The target is a colicin D immunity protein domain-containing protein from the Chryseobacterium group, possibly just one domain of it. The binder is a 125-residue nanobody, numbered sequentially rather than by an antibody scheme.

Target sequence: MNITRRELINICNRFLDDKISKEEIIHFATSVMFDDEDKYECEDEIVEEILAQWDNVHTQSKINTNSIKLLRNALLKMEL

Starting nanobody: QVQLVESGGGSVQAGGSLRLSCAASGYKLKRATIGWFRQAPGKEREGVAALNVRDGSTYYADSVKGRFTVSLDNAKNTVYLQMNSLKPEDTALYYCAAITLRDPIWDDPEEYGYWGQGTQVTVSA

The predicted pose of the binder on its target:
């Protein structure tokens, strides 16, 4: 599965809609970054950097309503 | 949970060699930088060496250049620290750490999110 900017936008929207938790975002990011079965492809360097920040305990404070909204909006502008 | 496991520590006389191993059981390190850190009693934890697994780049503290070599075994998903010409001042608890950011500050322990428990290296005069 290739993790695209569209996939991250979907994750951001689900977080803002209270459909997934911060812990679920972290778990997903760790699964992509330490992908032991090669299930995930991440060809977009911006996407990979965002996932790396979600995976890292020192940057996980960015998983909050305000920051996720800003990120989602930035990703949407890139898709236009 | 991702867990890093160090092995290969021990006691050796000055001038000897040891090889430390760092593995993440059940996880691939292909998107990680693996850093080796050490801490002697009464000292702050310091960066020793690092390997960016994505591109193969290596980094070394000046105090270990020419004596230590970091390398990767892709088949075993294991990073090694080969320590040659060991000195008593190399005596410390050695840790491996992992970070998935592409361009980390390799020797800043505050950047790394995953840490092993440490393996002791003791070098006798």
């Amino acid at each position: 599965m290739n993790i695209t900017r569209r996939e991250l936008i979907n994750i951001c929207n689900r977080f803002l809609d209270d459909k997934i938790s911060k812990e679920e975002i972290i778990h997903f990011a760790t699964s992509v970054m330490f992908d032991d079965e090669d299930k995930y492809e991440c060809e977009d360097e911006i996407v990979e950097e965002i996932l790396a920040q979600w995976d890292n305990v020192h940057t996980q404070s960015k998983i909050n309503t305000n920051s996720i909204k800003l990120l989602r909006n930035a990703l949407l502008k890139m898709e236009l | 949970q991702v867990q890093l496991v160090e092995s290969g520590g021990g006691s050796v006389q000055a001038g000897g060699s040891l090889r430390l191993s760092c593995a993440a059981s059940g996880y691939k390190l292909k998107r990680a930088t693996i850093g080796w850190f050490r801490q002697a009693p009464g000292k702050e934890r310091e960066g020793v060496a690092a390997l960016n697994v994505r591109d193969g780049s290596t980094y070394y503290a000046d105090s270990v250049k020419g004596r230590f070599t970091v390398s990767l075994d892709n088949a075993k998903n294991t990073v090694y620290l080969q320590m040659n010409s060991l000195k008593p001042e190399d005596t410390a608890l050695y840790y491996c750490a992992a970070i998935t950011l592409r361009d980390p500050i390799w020797d800043d322990p505050e950047e790394y999110g995953y840490w092993g428990q440490g393996t002791q290296v003791t070098v006798s005069a």

The site spans helices and loops between target Thr30 and Thr59. It is rich in acids, including Asp35, Asp38, Glu45, Glu48 and Asp55, and also offers nonpolar Met33, Phe34 and Ala52. All structures and binding outcomes here are computed predictions, not assay measurements.

Each candidate is built on and compared with the template, the best design so far. Swaps are always in the binder.

## Candidate 1

Introduced into the binder, Glu111→Thr + Tyr112→Glu severely compromises predicted affinity. The original CDR3 residues hydrogen-bond through their backbones to target Asn56 and His58, but the variant cannot be placed reliably. The side chains may support the loop's shape, though neither swap is isolated.

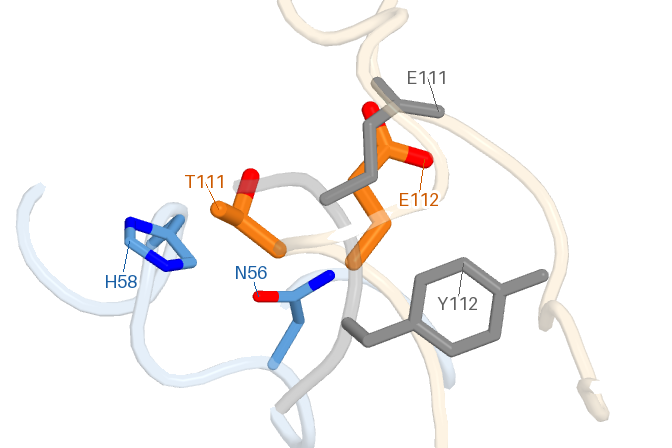
Glu111→Thr + Tyr112→Glu near target Asn56 and His58, with old side chains gray, new ones orange and target residues blue. These views use one predicted model apiece and draw its polar contacts as dashes; the description keeps to bonds found in a majority of the models.

## Candidate 2

For the Ile99→Asn + Asp103→Tyr variant, predicted affinity falls sharply. In CDR3, Ile99 only grazes target Asn56 and Asp103 has no steady partner, so lost contacts hardly explain why no dependable complex emerges.

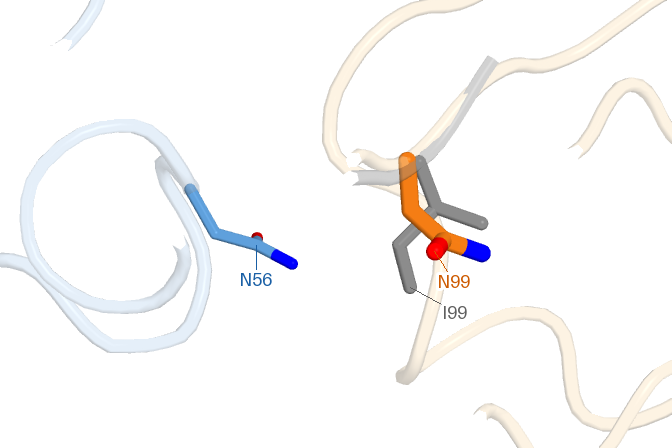
Ile99→Asn beside target Asn56.

## Candidate 3

Bearing Tyr114→Trp, the binder is predicted to bind less strongly. The new CDR3 ring still meets target Phe34 and hydrogen-bonds to Asp55, but no longer lies against Asp55. Tyrosine seems the better fit, even though binder Lys28 and Ala98 gain contacts with Phe34.

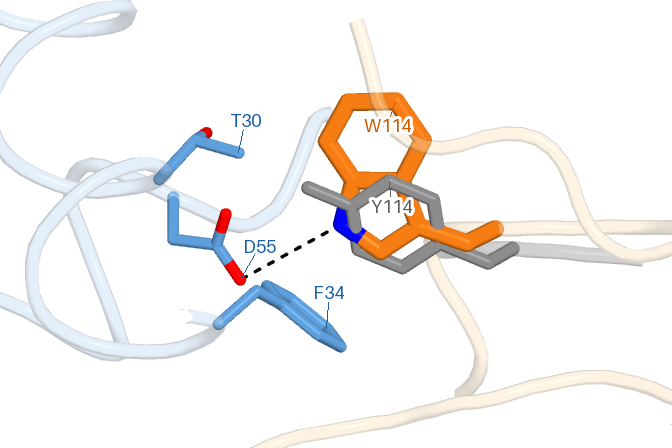
Tyr114→Trp with target Thr30, Phe34 and Asp55.

## Candidate 4

Lys30→Glu + Gly113→His gives a greatly compromised affinity in the model. In CDR1, Lys30 forms a salt bridge with target Asp38, while CDR3's Gly113 skims target Asn56, Val57 and His58. The variant has no reliable placement, which could reflect charge repulsion, crowding or both.

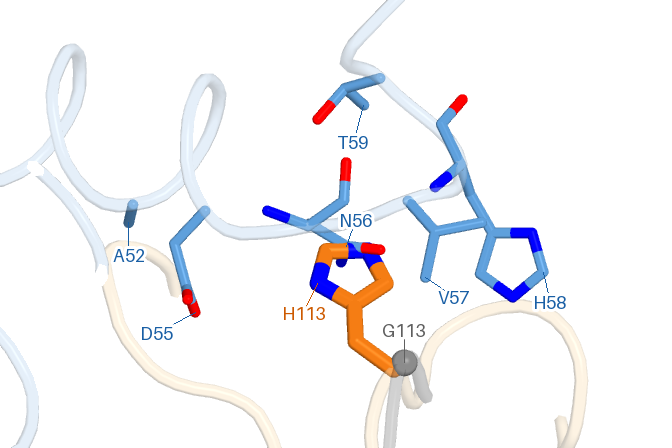
Gly113→His, laid onto the earlier design's pose, near target Asn56, Val57 and His58.

## Candidate 5

For the Arg31→Leu variant, computed affinity drops steeply. Arg31 in CDR1 hydrogen-bonds to the backbone of target Val32 and Tyr40, rests against Met33 and forms a salt bridge with Glu48. Leucine's side chain can supply none of those polar links, probably explaining why the complex becomes uncertain.

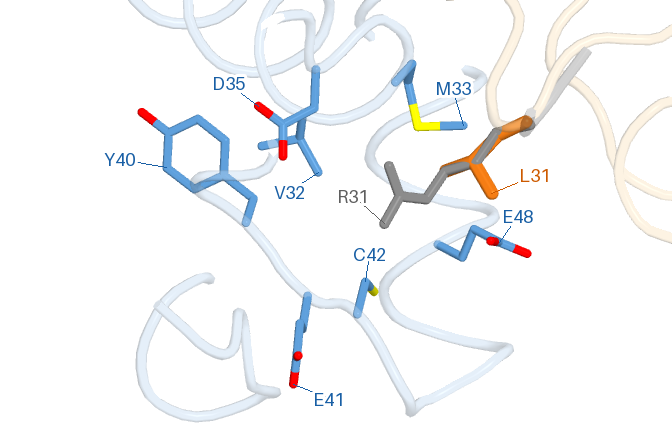
Arg31→Leu among target Val32, Met33, Tyr40 and Glu48.

## Candidate 6

With Lys28→Arg, the binder is expected to bind about as strongly as before. Both CDR1 side chains lie against target Asp35 and Asp36 without forming a salt bridge, so exchanging one long cation for another seems to add nothing.

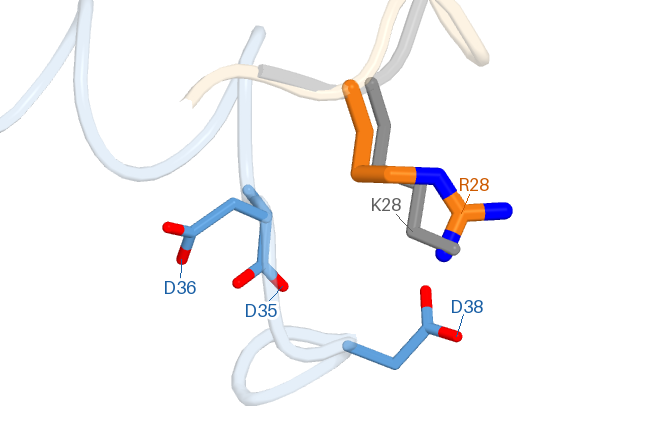
Lys28→Arg beside target Asp35 and Asp36.

## Candidate 7

Introducing Tyr27→Phe badly compromises predicted affinity. Tyr27 in CDR1 leans on target Phe34, whereas the variant finds no trustworthy arrangement. Only a hydroxyl is removed, and the contacts do not explain so large an effect.

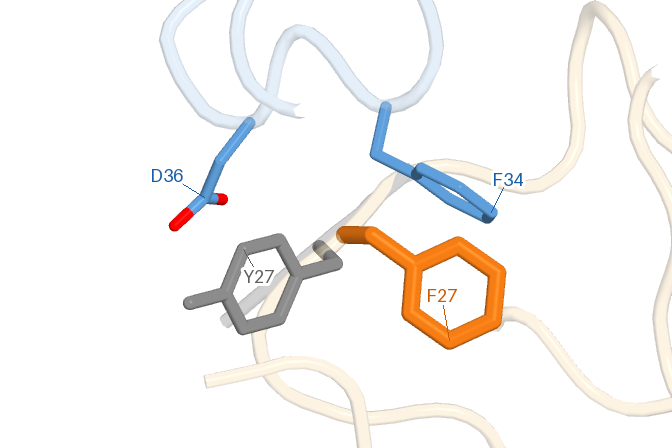
Tyr27→Phe near target Phe34 and Asp36.

## Candidate 8

For the Thr100→Ser variant, modelled affinity stays level. Serine keeps this CDR3 position's contacts with target Met33 and Phe34 and its hydrogen bond to Asp55, suggesting the methyl group is dispensable. Elsewhere, binder Lys28 gains a backbone hydrogen bond to Phe34, and binder Arg102 loses its salt bridge to target Glu45.

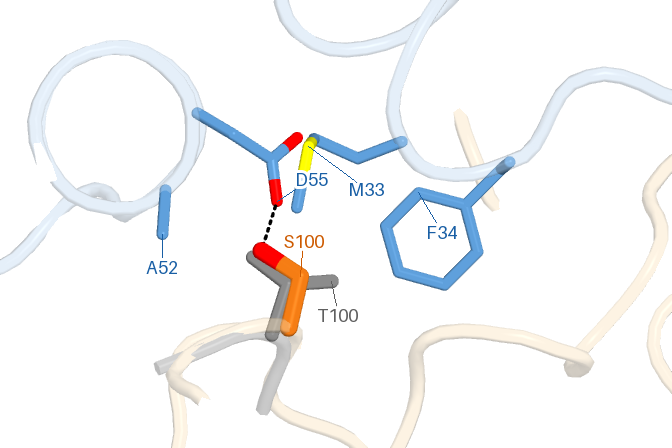
Thr100→Ser with target Met33, Phe34 and Asp55.

## Candidate 9

Bearing Lys28→Ala, the binder is predicted to bind more strongly. Alanine gives up contact with target Asp35, stays against Asp36 and forms a backbone-to-backbone hydrogen bond with Phe34. Binder Leu101 also reaches target Gln53, while the Arg102 bridge to target Glu45 is lost.

A short side chain may let CDR1 settle more comfortably, although the same backbone bond appears in candidates 3 and 8 without a net gain. This becomes the template.

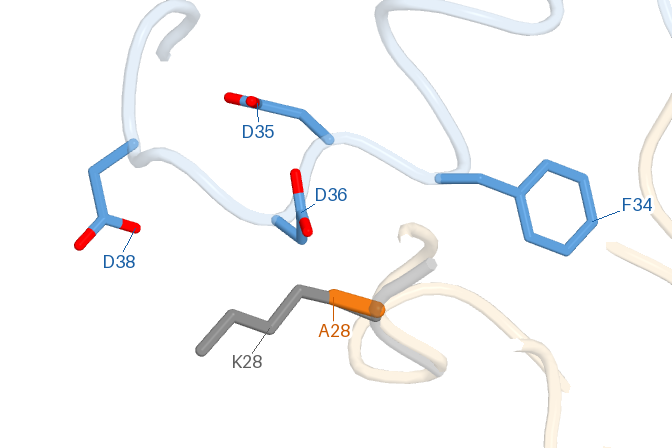
Lys28→Ala beside target Phe34, Asp35 and Asp36.

## Candidate 10

Leu101→Ile leaves predicted affinity conserved. Both isomers sit against target Ala52 and Gln53, so branching appears to matter little at this CDR3 position. Binder Tyr114 adds a hydrogen bond to the backbone of target Asp55, but the template stands.

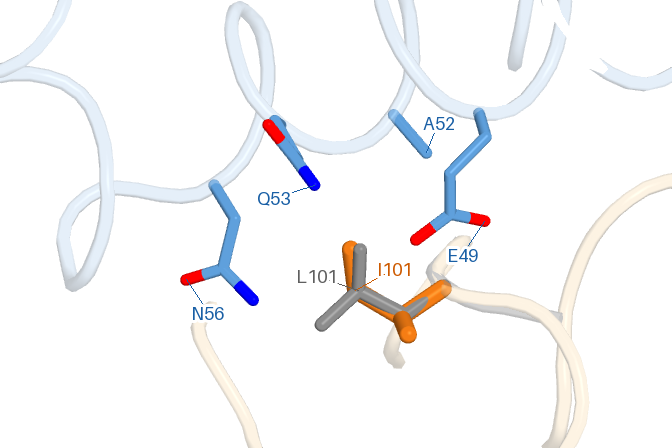
Leu101→Ile against target Ala52 and Gln53.

## Candidate 11

For the Ala28→Glu + Arg31→Tyr variant, computed affinity falls. Glu28 keeps the backbone bond to target Phe34 but brings negative charge against Asp35 and Asp36. Tyr31 touches target Met33 and Glu48 without arginine's hydrogen bonds or salt bridge. Either change could outweigh the restored bridge from binder Arg102 to target Glu45.

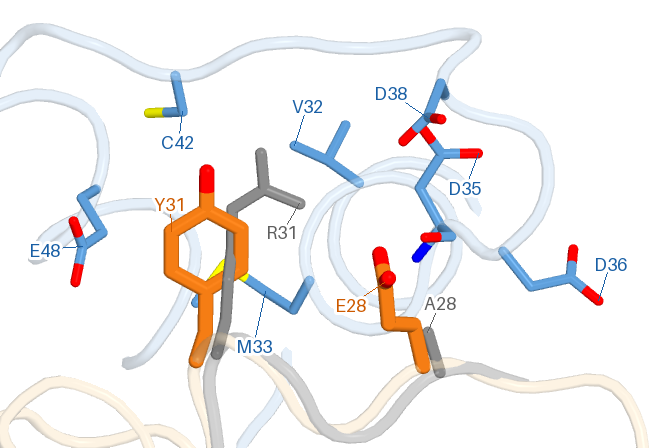
Ala28→Glu + Arg31→Tyr near target Met33, Asp35, Asp36 and Glu48.

## Candidate 12

Carrying Lys30→Arg + Glu111→Ser, the binder is predicted to hold the target more strongly. Arg30 moves the salt bridge from target Asp38 to Asp35 and also hydrogen-bonds to the Asp35 backbone. Ser111 keeps the backbone bond to target Asn56, and binder Tyr114 gains a bond to the target's Asp55 backbone.

Arginine's extra donors and the removal of an acid near an acidic site are both plausible benefits. Both swaps enter the template.

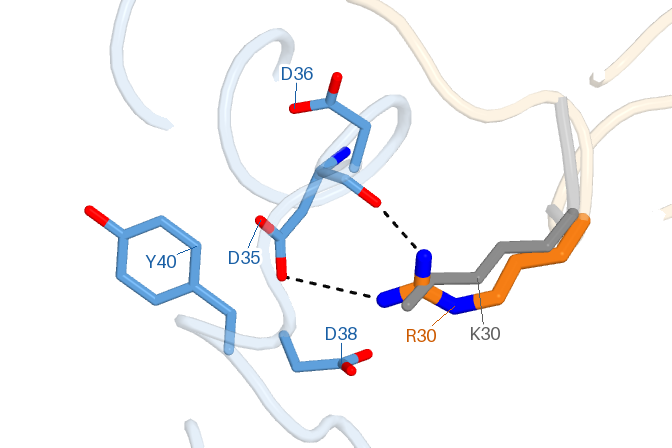
Lys30→Arg near target Asp35 and Asp38.

## Candidate 13

Introduced into the binder, Tyr27→Gly improves predicted affinity. Glycine merely brushes target Phe34 and Asp36. Binder Arg30 settles against target Asp35, while binder Leu29 loses contact with Phe34 and binder Tyr114 loses its bond to the Asp55 backbone.

Added flexibility may help CDR1, but the contacts do not explain why removing the ring helps when phenylalanine, in an earlier template, fares so poorly. Gly27 is carried forward.

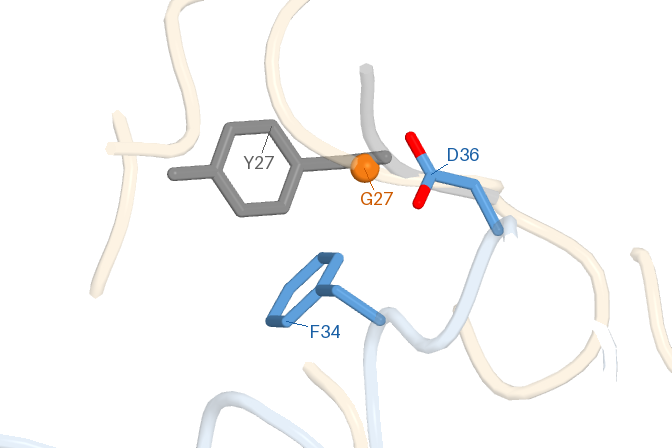
Tyr27→Gly near target Phe34 and Asp36.

## Candidate 14

For the Gly113→Ser variant, expected affinity stays level. Where glycine makes only glancing contact, serine rests on target Asn56 and hydrogen-bonds to it and to the Val57 backbone. Binder Leu101 gains contact with target Gln53, and binder Arg30 fits less closely against target Asp35. The new bonds may only repay the cost of displacing water, and the template keeps glycine.

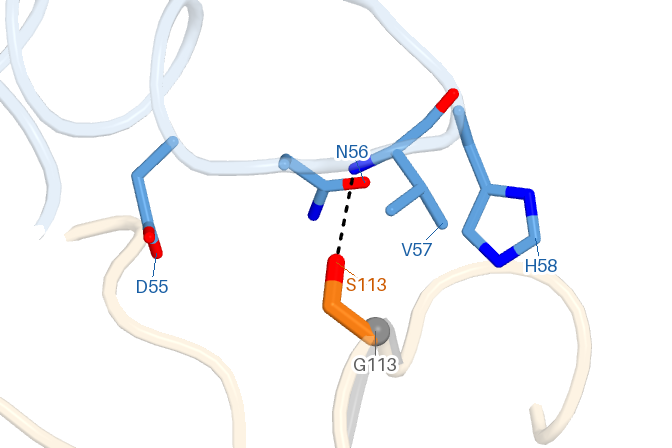
Gly113→Ser with target Asn56, Val57 and His58.

## Candidate 15

Bearing Leu101→Phe + Asp103→Tyr, the binder is predicted to bind more strongly. Phe101 extends leucine's contact with target Ala52 to Gln53 and Asn56. Tyr103 grazes target Glu45, where aspartate has no steady partner, and binder Arg30 gains a hydrogen bond to the backbone of target Tyr40.

Broader coverage and less negative charge could each help, and both swaps join the template. Tyr103's presence here casts suspicion on Ile99→Asn in candidate 2, though the templates differ.

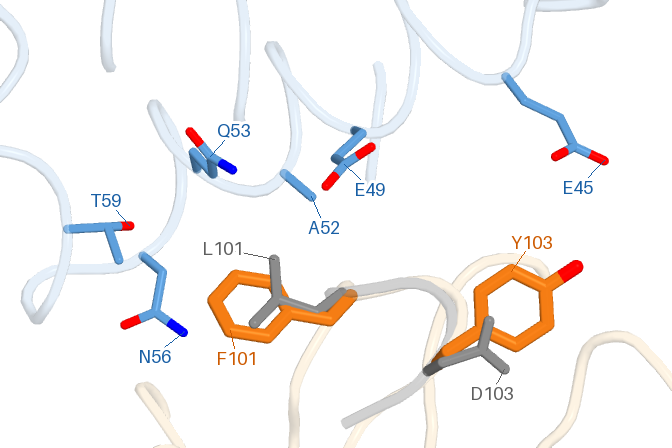
Leu101→Phe + Asp103→Tyr with target Glu45, Ala52, Gln53 and Asn56.

## Candidate 16

Gly113→Arg severely compromises modelled affinity. Glycine lies lightly along target Asn56, Val57 and His58, and with arginine the complex cannot be placed convincingly. Since serine is tolerated and the histidine-bearing candidate also fares badly, limited room is a likely cause.

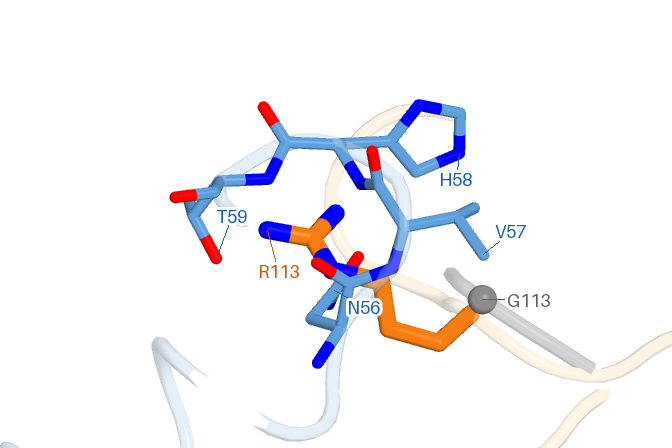
Gly113→Arg, laid onto the earlier design's pose, near target Asn56, Val57 and His58.

## What the predictions favor

The best design is candidate 15, which carries Tyr27→Gly + Lys28→Ala + Lys30→Arg + Leu101→Phe + Asp103→Tyr + Glu111→Ser. Its interface is modelled with confidence, and its predicted binding is far better than the starting nanobody's.

Final sequence: QVQLVESGGGSVQAGGSLRLSCAASGGALRRATIGWFRQAPGKEREGVAALNVRDGSTYYADSVKGRFTVSLDNAKNTVYLQMNSLKPEDTALYYCAAITFRYPIWDDPESYGYWGQGTQVTVSA

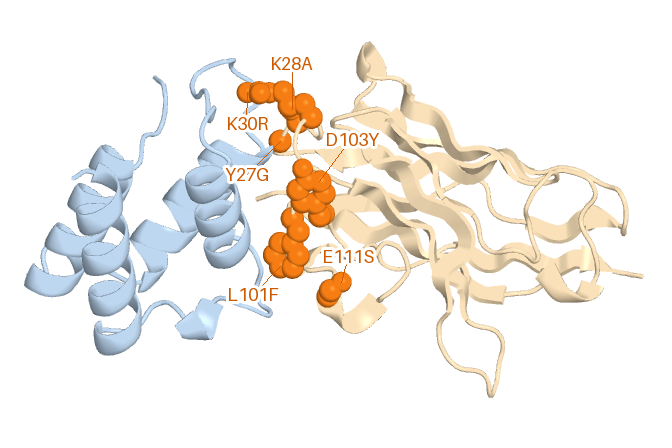
The final complex, with the target pale blue, the binder pale orange and side chains that differ from the start as orange spheres.

The predictions favor arginines placed to pair with the target's acids. Binder Arg31 appears central, linking target Glu48 with the Val32 and Tyr40 backbone. Binder Arg30 engages target Asp35, while binder Arg54 and Arg102, neither varied here, meet Glu48, with Arg102 also reaching Glu45.

Around target Phe34, the favored binder offers Val2, Leu29, Tyr114 and a small hydroxyl-bearing residue at 100, with the last two also bonding to target Asp55. Small residues suit binder positions 27 and 28. Phe101 covers target Ala52, Gln53 and Asn56, though its benefit is seen only alongside Tyr103. The backbone of binder residues 110 to 112 holds target Asn56 and His58.

The predictions argue against replacing Arg31, bulk at 113, tryptophan at 114 and phenylalanine at 27. Ile99→Asn and new acids at 28, 30 or 112 also warrant caution, although each appears only in a paired swap.